# A nanobody against a copper chaperone from Phnomibacter

Target, the Phnomibacter copper chaperone: MKVLYSFLVLLLMTTAAQAQQPKQQRAEIKVPQATCEPCKQIIEQMAPKYVDGLIKINVIFKRGVVQVTWYPDRTNLEEIKTAIANAGFDADDVTANPDTYKKLPACCKKPEATPSPK

Starting nanobody, numbered sequentially along the chain: QVQLVESGGGLVQAGGSLRLSCAASGFIDRVWRMEWYRQAPGKEREGERLGFINGHGTRYADSVKGRFTISRDNAKNTVYLQMNSLKPEDTAVYYCNVFVRPRRGYLEEYWGQGTQVTVSA

Structure prediction before any mutation:
């Protein structure tokens, strides 16, 4: 009886190690340009084209943020910010691609386009 | 200013192999991703992405997985496409494409002019 229990405990410990799921990471990214529904559609369609391992991307208009979830062995937060920037949106400290920015709808562009000293 | 030059294309019999090269000239810094594409004859749509190599590894389209291999030689600023078990359906112009991130910002994109691969029955 005692020897049988010892073998069962060893078998249970080995099987538990095989059930581990891949880790996911989440973050919010500040995207002040993301203020209307067309911005949400552009970000959610275009940004995934530039990264691998992005699980979820959700734009929240009222707060100007993008919520992201990813596999950390396939991408990272800096790469995801770069993907949003390549869609034409400043993403935290990452500057938008000027060519894609120019193609954005007006509601997705920065409001202060005019130089201050006139 | 980056220029990409593809080479290694040509005529090959079905079942054969070819190795394409994409050599980068000019200043290449902070390579984000290198990709291979093809444009088949009579297809007016955008080309097929065959796969890419980045800092996390390689990925392949299902149409070429197991037959094609992407590799990179950083010392030569060159990416390769090893094509094995070639089929007539692989006949196309093959292009390389490079994304670079020279500073903390957006990606810059460069394309080669392409190289013809013809696979005869």
């Amino acid at each position: 009886m005692k020897v049988l229990y010892s073998f069962l405990v060893l078998l249970l410990m080995t099987t538990a190690a095989q059930a581990q799921q891949p880790k996911q990471q989440r973050a919010e990214i500040k995207v002040p340009q993301a203020t209307c529904e067309p911005c949400k559609q552009i970000i959610e369609q275009m940004a995934p084209k530039y990264v691998d391992g992005l699980i979820k991307i959700n734009v929240i208009f009222k707060r100007g943020v993008v919520q992201v979830t990813w596999y950390p062995d396939r991408t990272n937060l800096e790469e995801i910010k770069t993907a949003i920037a390549n869609a034409g949106f400043d993403a935290d400290d990452v500057t938008a691609n000027p060519d894609t920015y120019k193609k954005l709808p007006a509601c997705c562009k920065k409001p202060e386009a005019t130089p201050s000293p006139k | 200013q980056v220029q990409l030059v593809e080479s290694g294309g040509g005529l090959v019999q079905a079942g054969g192999s070819l190795r394409l090269s994409c050599a980068a000239s000019g200043f290449i810094d902070r390579v984000w991703r290198m990709e291979w594409y093809r444009q088949a004859p009579g297809k007016e749509r955008e080309g097929e992405r065959l796969g890419f190599i980045n800092g996390h590894g390689t990925r392949y389209a299902d149409s070429v997985k197991g037959r094609f291999t992407i590799s990179r030689d950083n010392a030569k600023n060159t990416v390769y496409l090893q094509m094995n078990s070639l089929k007539p359906e692989d006949t196309a112009v093959y292009y390389c494409n490079v994304f670079v991130r020279p500073r903390r910002g957006y990606l810059e994109e460069y394309w080669g002019q392409g190289t013809q691969v013809t696979v005869s029955a």

Every structure here was computed, and every binding outcome was inferred from those structures without measurement.

## The middle of CDR3

The first candidate carried threonine in place of the binder's Pro102, and was predicted to enhance affinity. Neither residue made steady contact with the target, so contacts did not explain the gain, though removing proline may have freed the loop's backbone. This candidate became the parent.

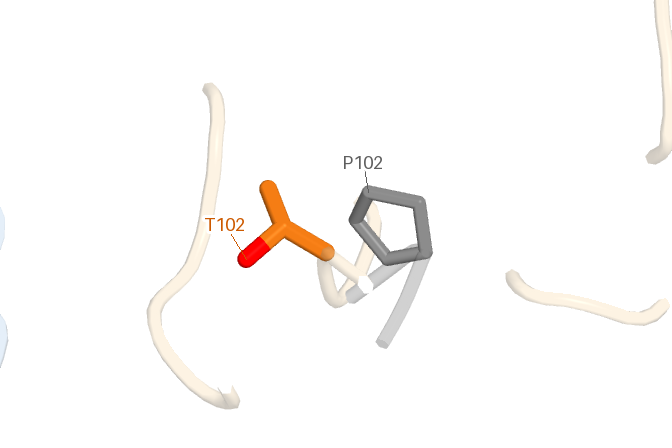
Threonine in place of Pro102, with no target residue near enough to draw; close-ups show old side chains in gray, new ones in orange and target residues in blue. Here and below, any dashes link polar atoms that lie close in one sampled model; a bond that most other predictions lack is treated as absent in the text.

## CDR3 and the target surface from Glu78 to Pro98

With phenylalanine in place of Tyr106 and threonine in place of Leu107, the binder was predicted to perform far worse than the parent. Tyr106 had rested against the target's Ala96, Asn97 and Pro98. Leu107 had lain against the target's helical Thr82 and Asn86, its backbone hydrogen-bonding to Asn86 and Asn97. The candidate had no reliable pose, and the paired mutations could not be judged separately.

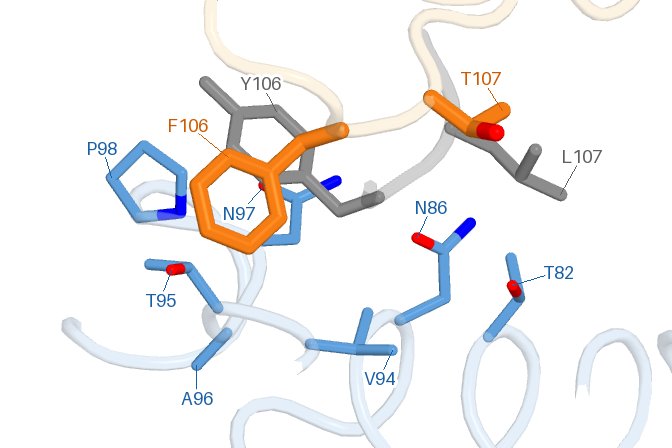
Phe106 and Thr107, overlaid on the parent's pose, near target Thr82, Asn86 and Ala96 to Pro98.

Given aspartate in place of Arg101 and proline in place of Gly105, the binder's hold was expected to loosen greatly. Arg101 had formed a salt bridge with the target's Glu78, while Gly105 had grazed its Thr82 and Val94. No dependable pose emerged. Aspartate might have repelled Glu78, or proline might have distorted the loop.

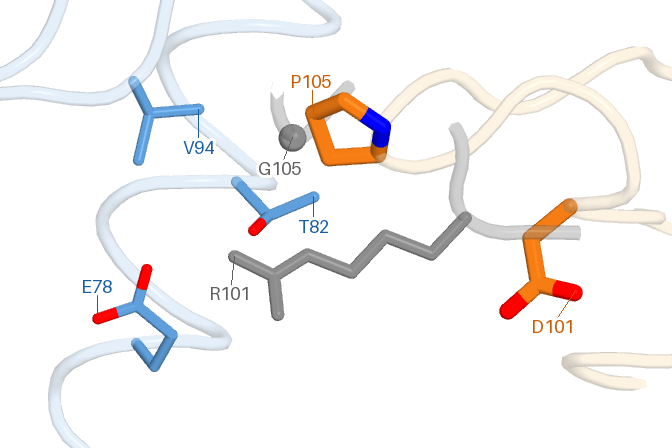
Asp101 and Pro105 with target Glu78, Thr82 and Val94.

The candidate with phenylalanine in place of Arg101 engaged the target far less strongly than the parent in the prediction. Its position on the target became uncertain. A rigid, nonpolar ring was probably a poor neighbor for the target's charged Glu78, arginine's former partner.

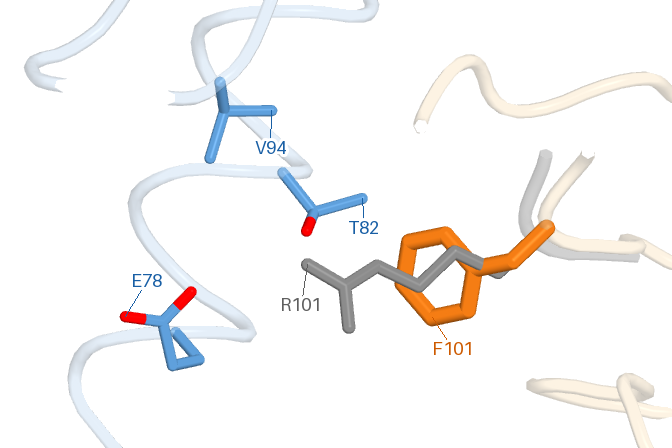
Phe101, overlaid on the parent's pose, with target Glu78, Thr82 and Val94.

Next came asparagine in place of Leu107, which badly hurt predicted binding. No trustworthy complex was obtained. Asparagine is close to leucine in size but polar, so the loss suggested that the patch at the target's Thr82 and Asn86 favored a nonpolar partner.

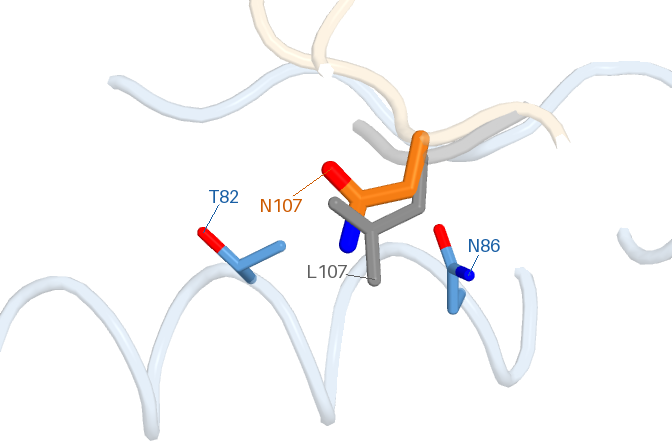
Asn107, overlaid on the parent's pose, beside target Thr82 and Asn86.

Histidine in place of Arg104, together with phenylalanine in place of Tyr106, was predicted to reduce affinity sharply. Arg104 had only brushed the target's Val94 and Thr95, whereas Tyr106 had lain along its Ala96 to Pro98. The candidate found no settled pose, and histidine's own effect remained unknown.

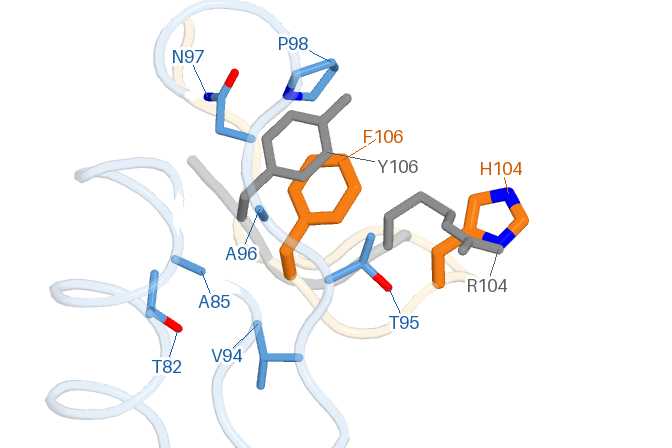
His104 and Phe106 beside the target stretch from Val94 to Pro98.

A binder with histidine in place of Leu107 was computed to perform far below the parent. It could not be placed with confidence. A flat, polar ring was probably unable to reproduce leucine's fit against the target's Thr82 and Asn86.

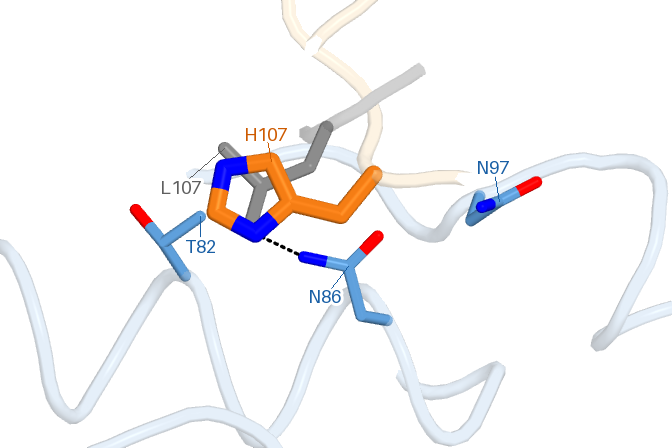
His107 with target Thr82, Asn86 and Asn97.

## CDR3 from the Tyr50 contact to the Pro98 contact

With arginine in place of Phe99 and leucine in place of Arg101, the binder's grip was expected to slacken greatly. Phe99 had leaned on the target's helical Tyr50, and Arg101 had paired with its Glu78. The candidate lacked a reliable pose. It put charge at a nonpolar contact and a nonpolar side chain at a charged one, and either could have been responsible.

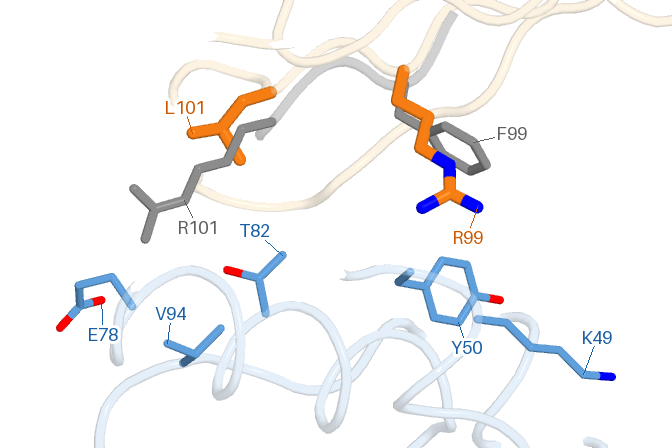
Arg99 and Leu101, overlaid on the parent's pose, with target Lys49, Tyr50, Glu78 and Thr82.

Carrying only phenylalanine in place of Tyr106, the binder engaged the target far more weakly than the parent in the model. The parent's contact with the target's Ala96 to Pro98 gave way to an uncertain pose. Phenylalanine lacks only tyrosine's hydroxyl, which implicated that group. This mutation alone could have accounted for the losses in the earlier pairs containing it.

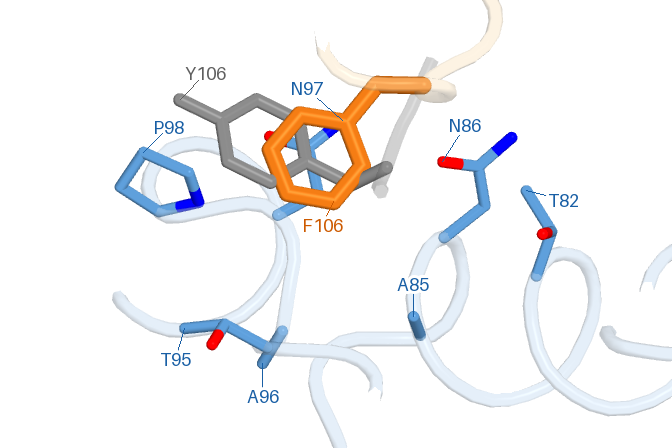
Phe106 beside target Ala85, Asn86 and Thr95 to Pro98.

Valine in place of Leu107 did great harm to predicted binding. It kept the backbone hydrogen bonds to the target's Asn86 and Asn97 and still touched Thr82, but no longer packed against Asn86. Elsewhere, the binder's Trp32 gained packing against the target's Tyr50, while its His56 lost packing against Glu79. Being nonpolar was apparently not enough, and leucine's longer reach seemed to matter.

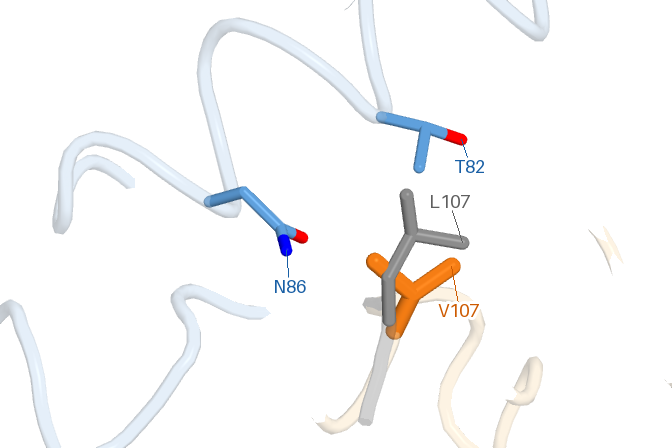
Val107 with target Thr82 and Asn86.

Glutamate in place of Gly105 was predicted to be strongly affinity-reducing. Glycine had made only glancing contact with the target's Thr82 and Val94, and the candidate yielded no credible pose. The loop may have needed glycine's small size or backbone freedom, and the added charge may have repelled the target's Glu78.

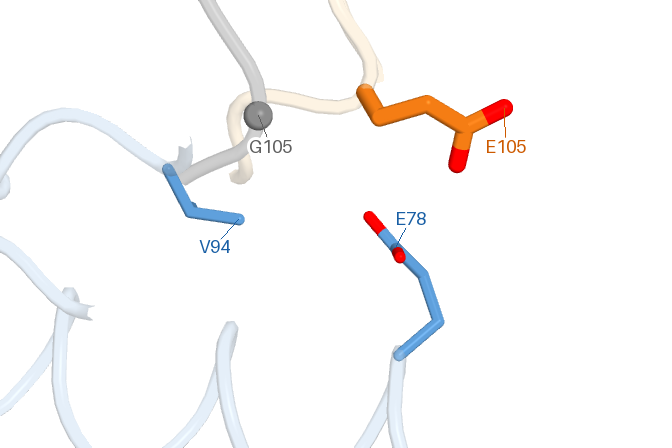
Glu105 near target Glu78 and Val94.

The candidate with glutamine in place of Arg101 was predicted to outperform the parent. The salt bridge to the target's Glu78 disappeared, and glutamine merely skimmed Thr82, so direct contacts did not explain the gain. The bridge was evidently dispensable, and a flexible, polar side chain may have suited this spot where phenylalanine had not. This candidate became the parent, retaining Thr102.

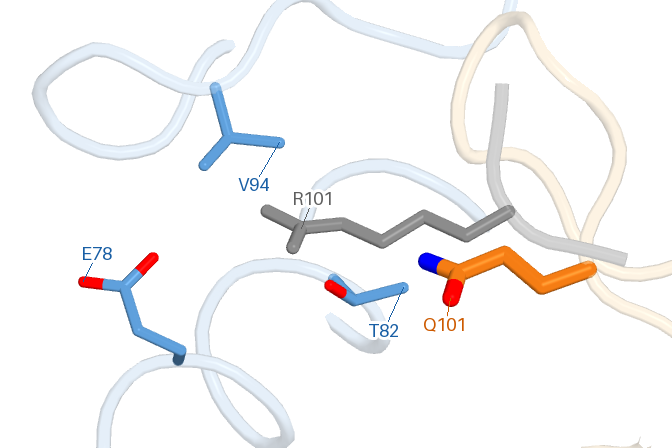
Gln101 with target Glu78, Thr82 and Val94.

Once leucine stood in place of Tyr106, the binder's hold was expected to weaken drastically. In the new parent, Tyr106 hydrogen-bonded to the backbone of the target's loop residues Thr95 and Ala96, besides packing against Ala96 to Pro98. Leucine offered neither ring nor hydroxyl, and no dependable pose remained.

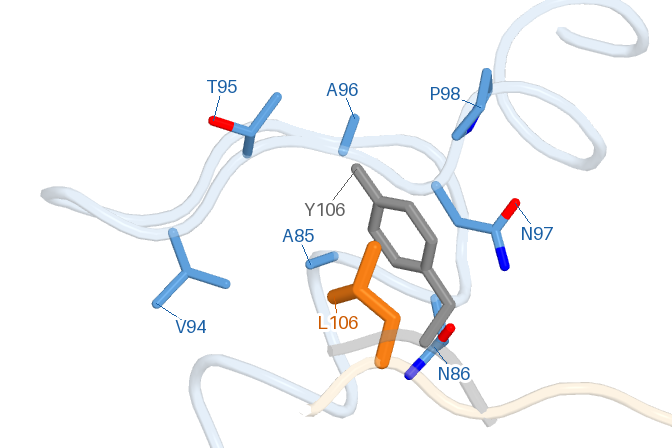
Leu106 beside target Ala85, Asn86 and Val94 to Pro98.

## CDR2 alongside CDR3

With leucine in place of Phe52 in CDR2 and phenylalanine in place of Tyr106, modelled engagement was far weaker than the parent's. Leu52 preserved the contact with the target's Asp52, and the binder's Arg59 gained packing against the target's Arg74. Phe106 lay along the target's Thr95 to Pro98 but lost the hydrogen bonds to its backbone. That pointed again to the missing hydroxyl, although Leu52 was never tested alone.

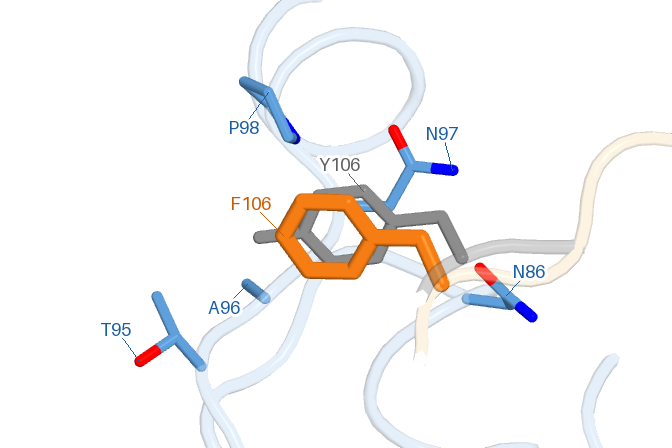
Phe106 with target Asn86 and Thr95 to Pro98.

Then came alanine in place of Gly51 in CDR2 and isoleucine in place of Phe99, which together helped predicted binding. Neither residue at position 51 steadily touched the target, and isoleucine packed against the target's Tyr50 as phenylalanine had. Contacts therefore left the gain unexplained. Alanine might have stiffened the backbone, or isoleucine might have fitted more snugly. Both were carried into the new parent.

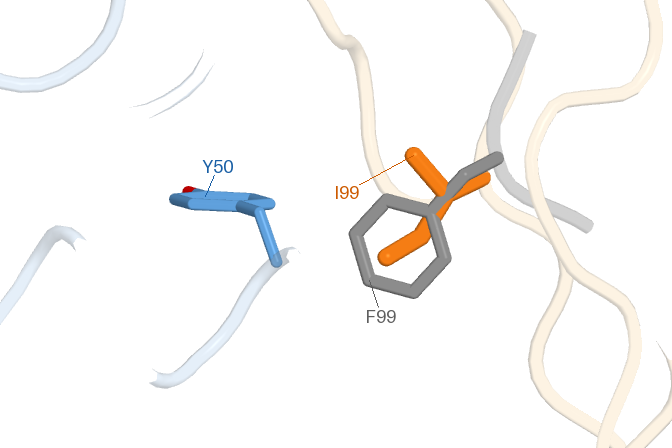
Ile99 beside target Tyr50.

Tyrosine in place of Asn54 in CDR2 was predicted to lower affinity steeply. Asparagine had made only slight contact with the target's Asp52, and the candidate could not be positioned reliably. The bulky ring may have crowded the target's loops at Asp52 and Arg74. The parent was kept.

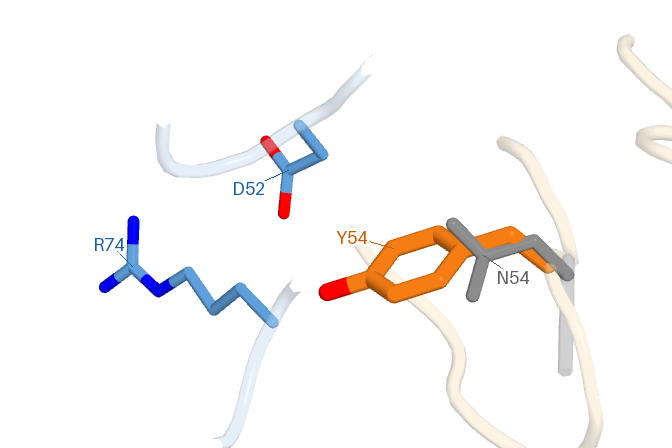
Tyr54, overlaid on the parent's pose, near target Asp52 and Arg74.

## The whole interface

The best design combined Ala51, Ile99, Gln101 and Thr102. It was predicted to bind far better than the starting nanobody, with a confidently modelled interface.

Its sequence: QVQLVESGGGLVQAGGSLRLSCAASGFIDRVWRMEWYRQAPGKEREGERLAFINGHGTRYADSVKGRFTISRDNAKNTVYLQMNSLKPEDTAVYYCNVIVQTRRGYLEEYWGQGTQVTVSA

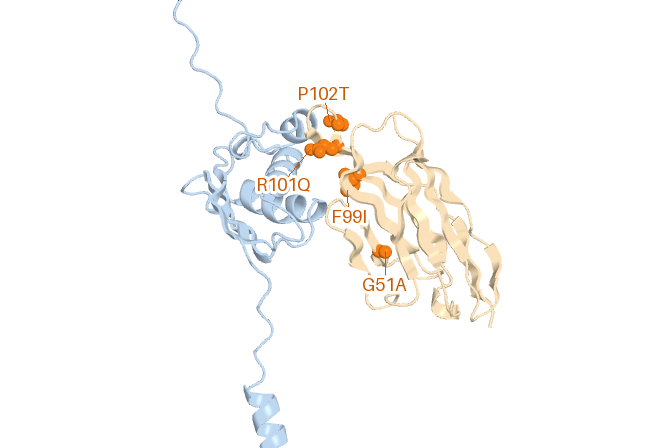
The final complex, with the target in pale blue, the binder in pale orange and side chains that differ from the start as orange spheres.

The predictions favored tyrosine at binder position 106, with a ring to lie along the target's Ala96 to Pro98 and a hydroxyl available to the backbone of Thr95 and Ala96. They favored leucine at 107, which in the best design reached the target's Tyr50, Thr82 and Asn86 and hydrogen-bonded to Asn86 through its backbone. Binder position 99 suited a nonpolar side chain against the target's Tyr50, and 101 suited neutral, polar glutamine. Thr102 and Ala51, the latter tested only with Ile99, were favored without steady target contact.

The rest of the modelled interface came from residues never mutated singly. In CDR1, Trp32 and Arg33 hydrogen-bonded to the target's backbone at Tyr50 and Lys49 respectively, and Trp32 also packed against Glu79 and Thr82. In CDR2, Phe52 and Arg59 met the target's Asp52 through packing and a salt bridge, while His56 lay against Arg74, Thr75 and Glu79 and hydrogen-bonded to Glu79.

The predictions disfavored removing the binder's Tyr106 hydroxyl, shortening Leu107 or making it polar, putting glutamate at 105, and placing bulky aromatic rings at 54 or 101.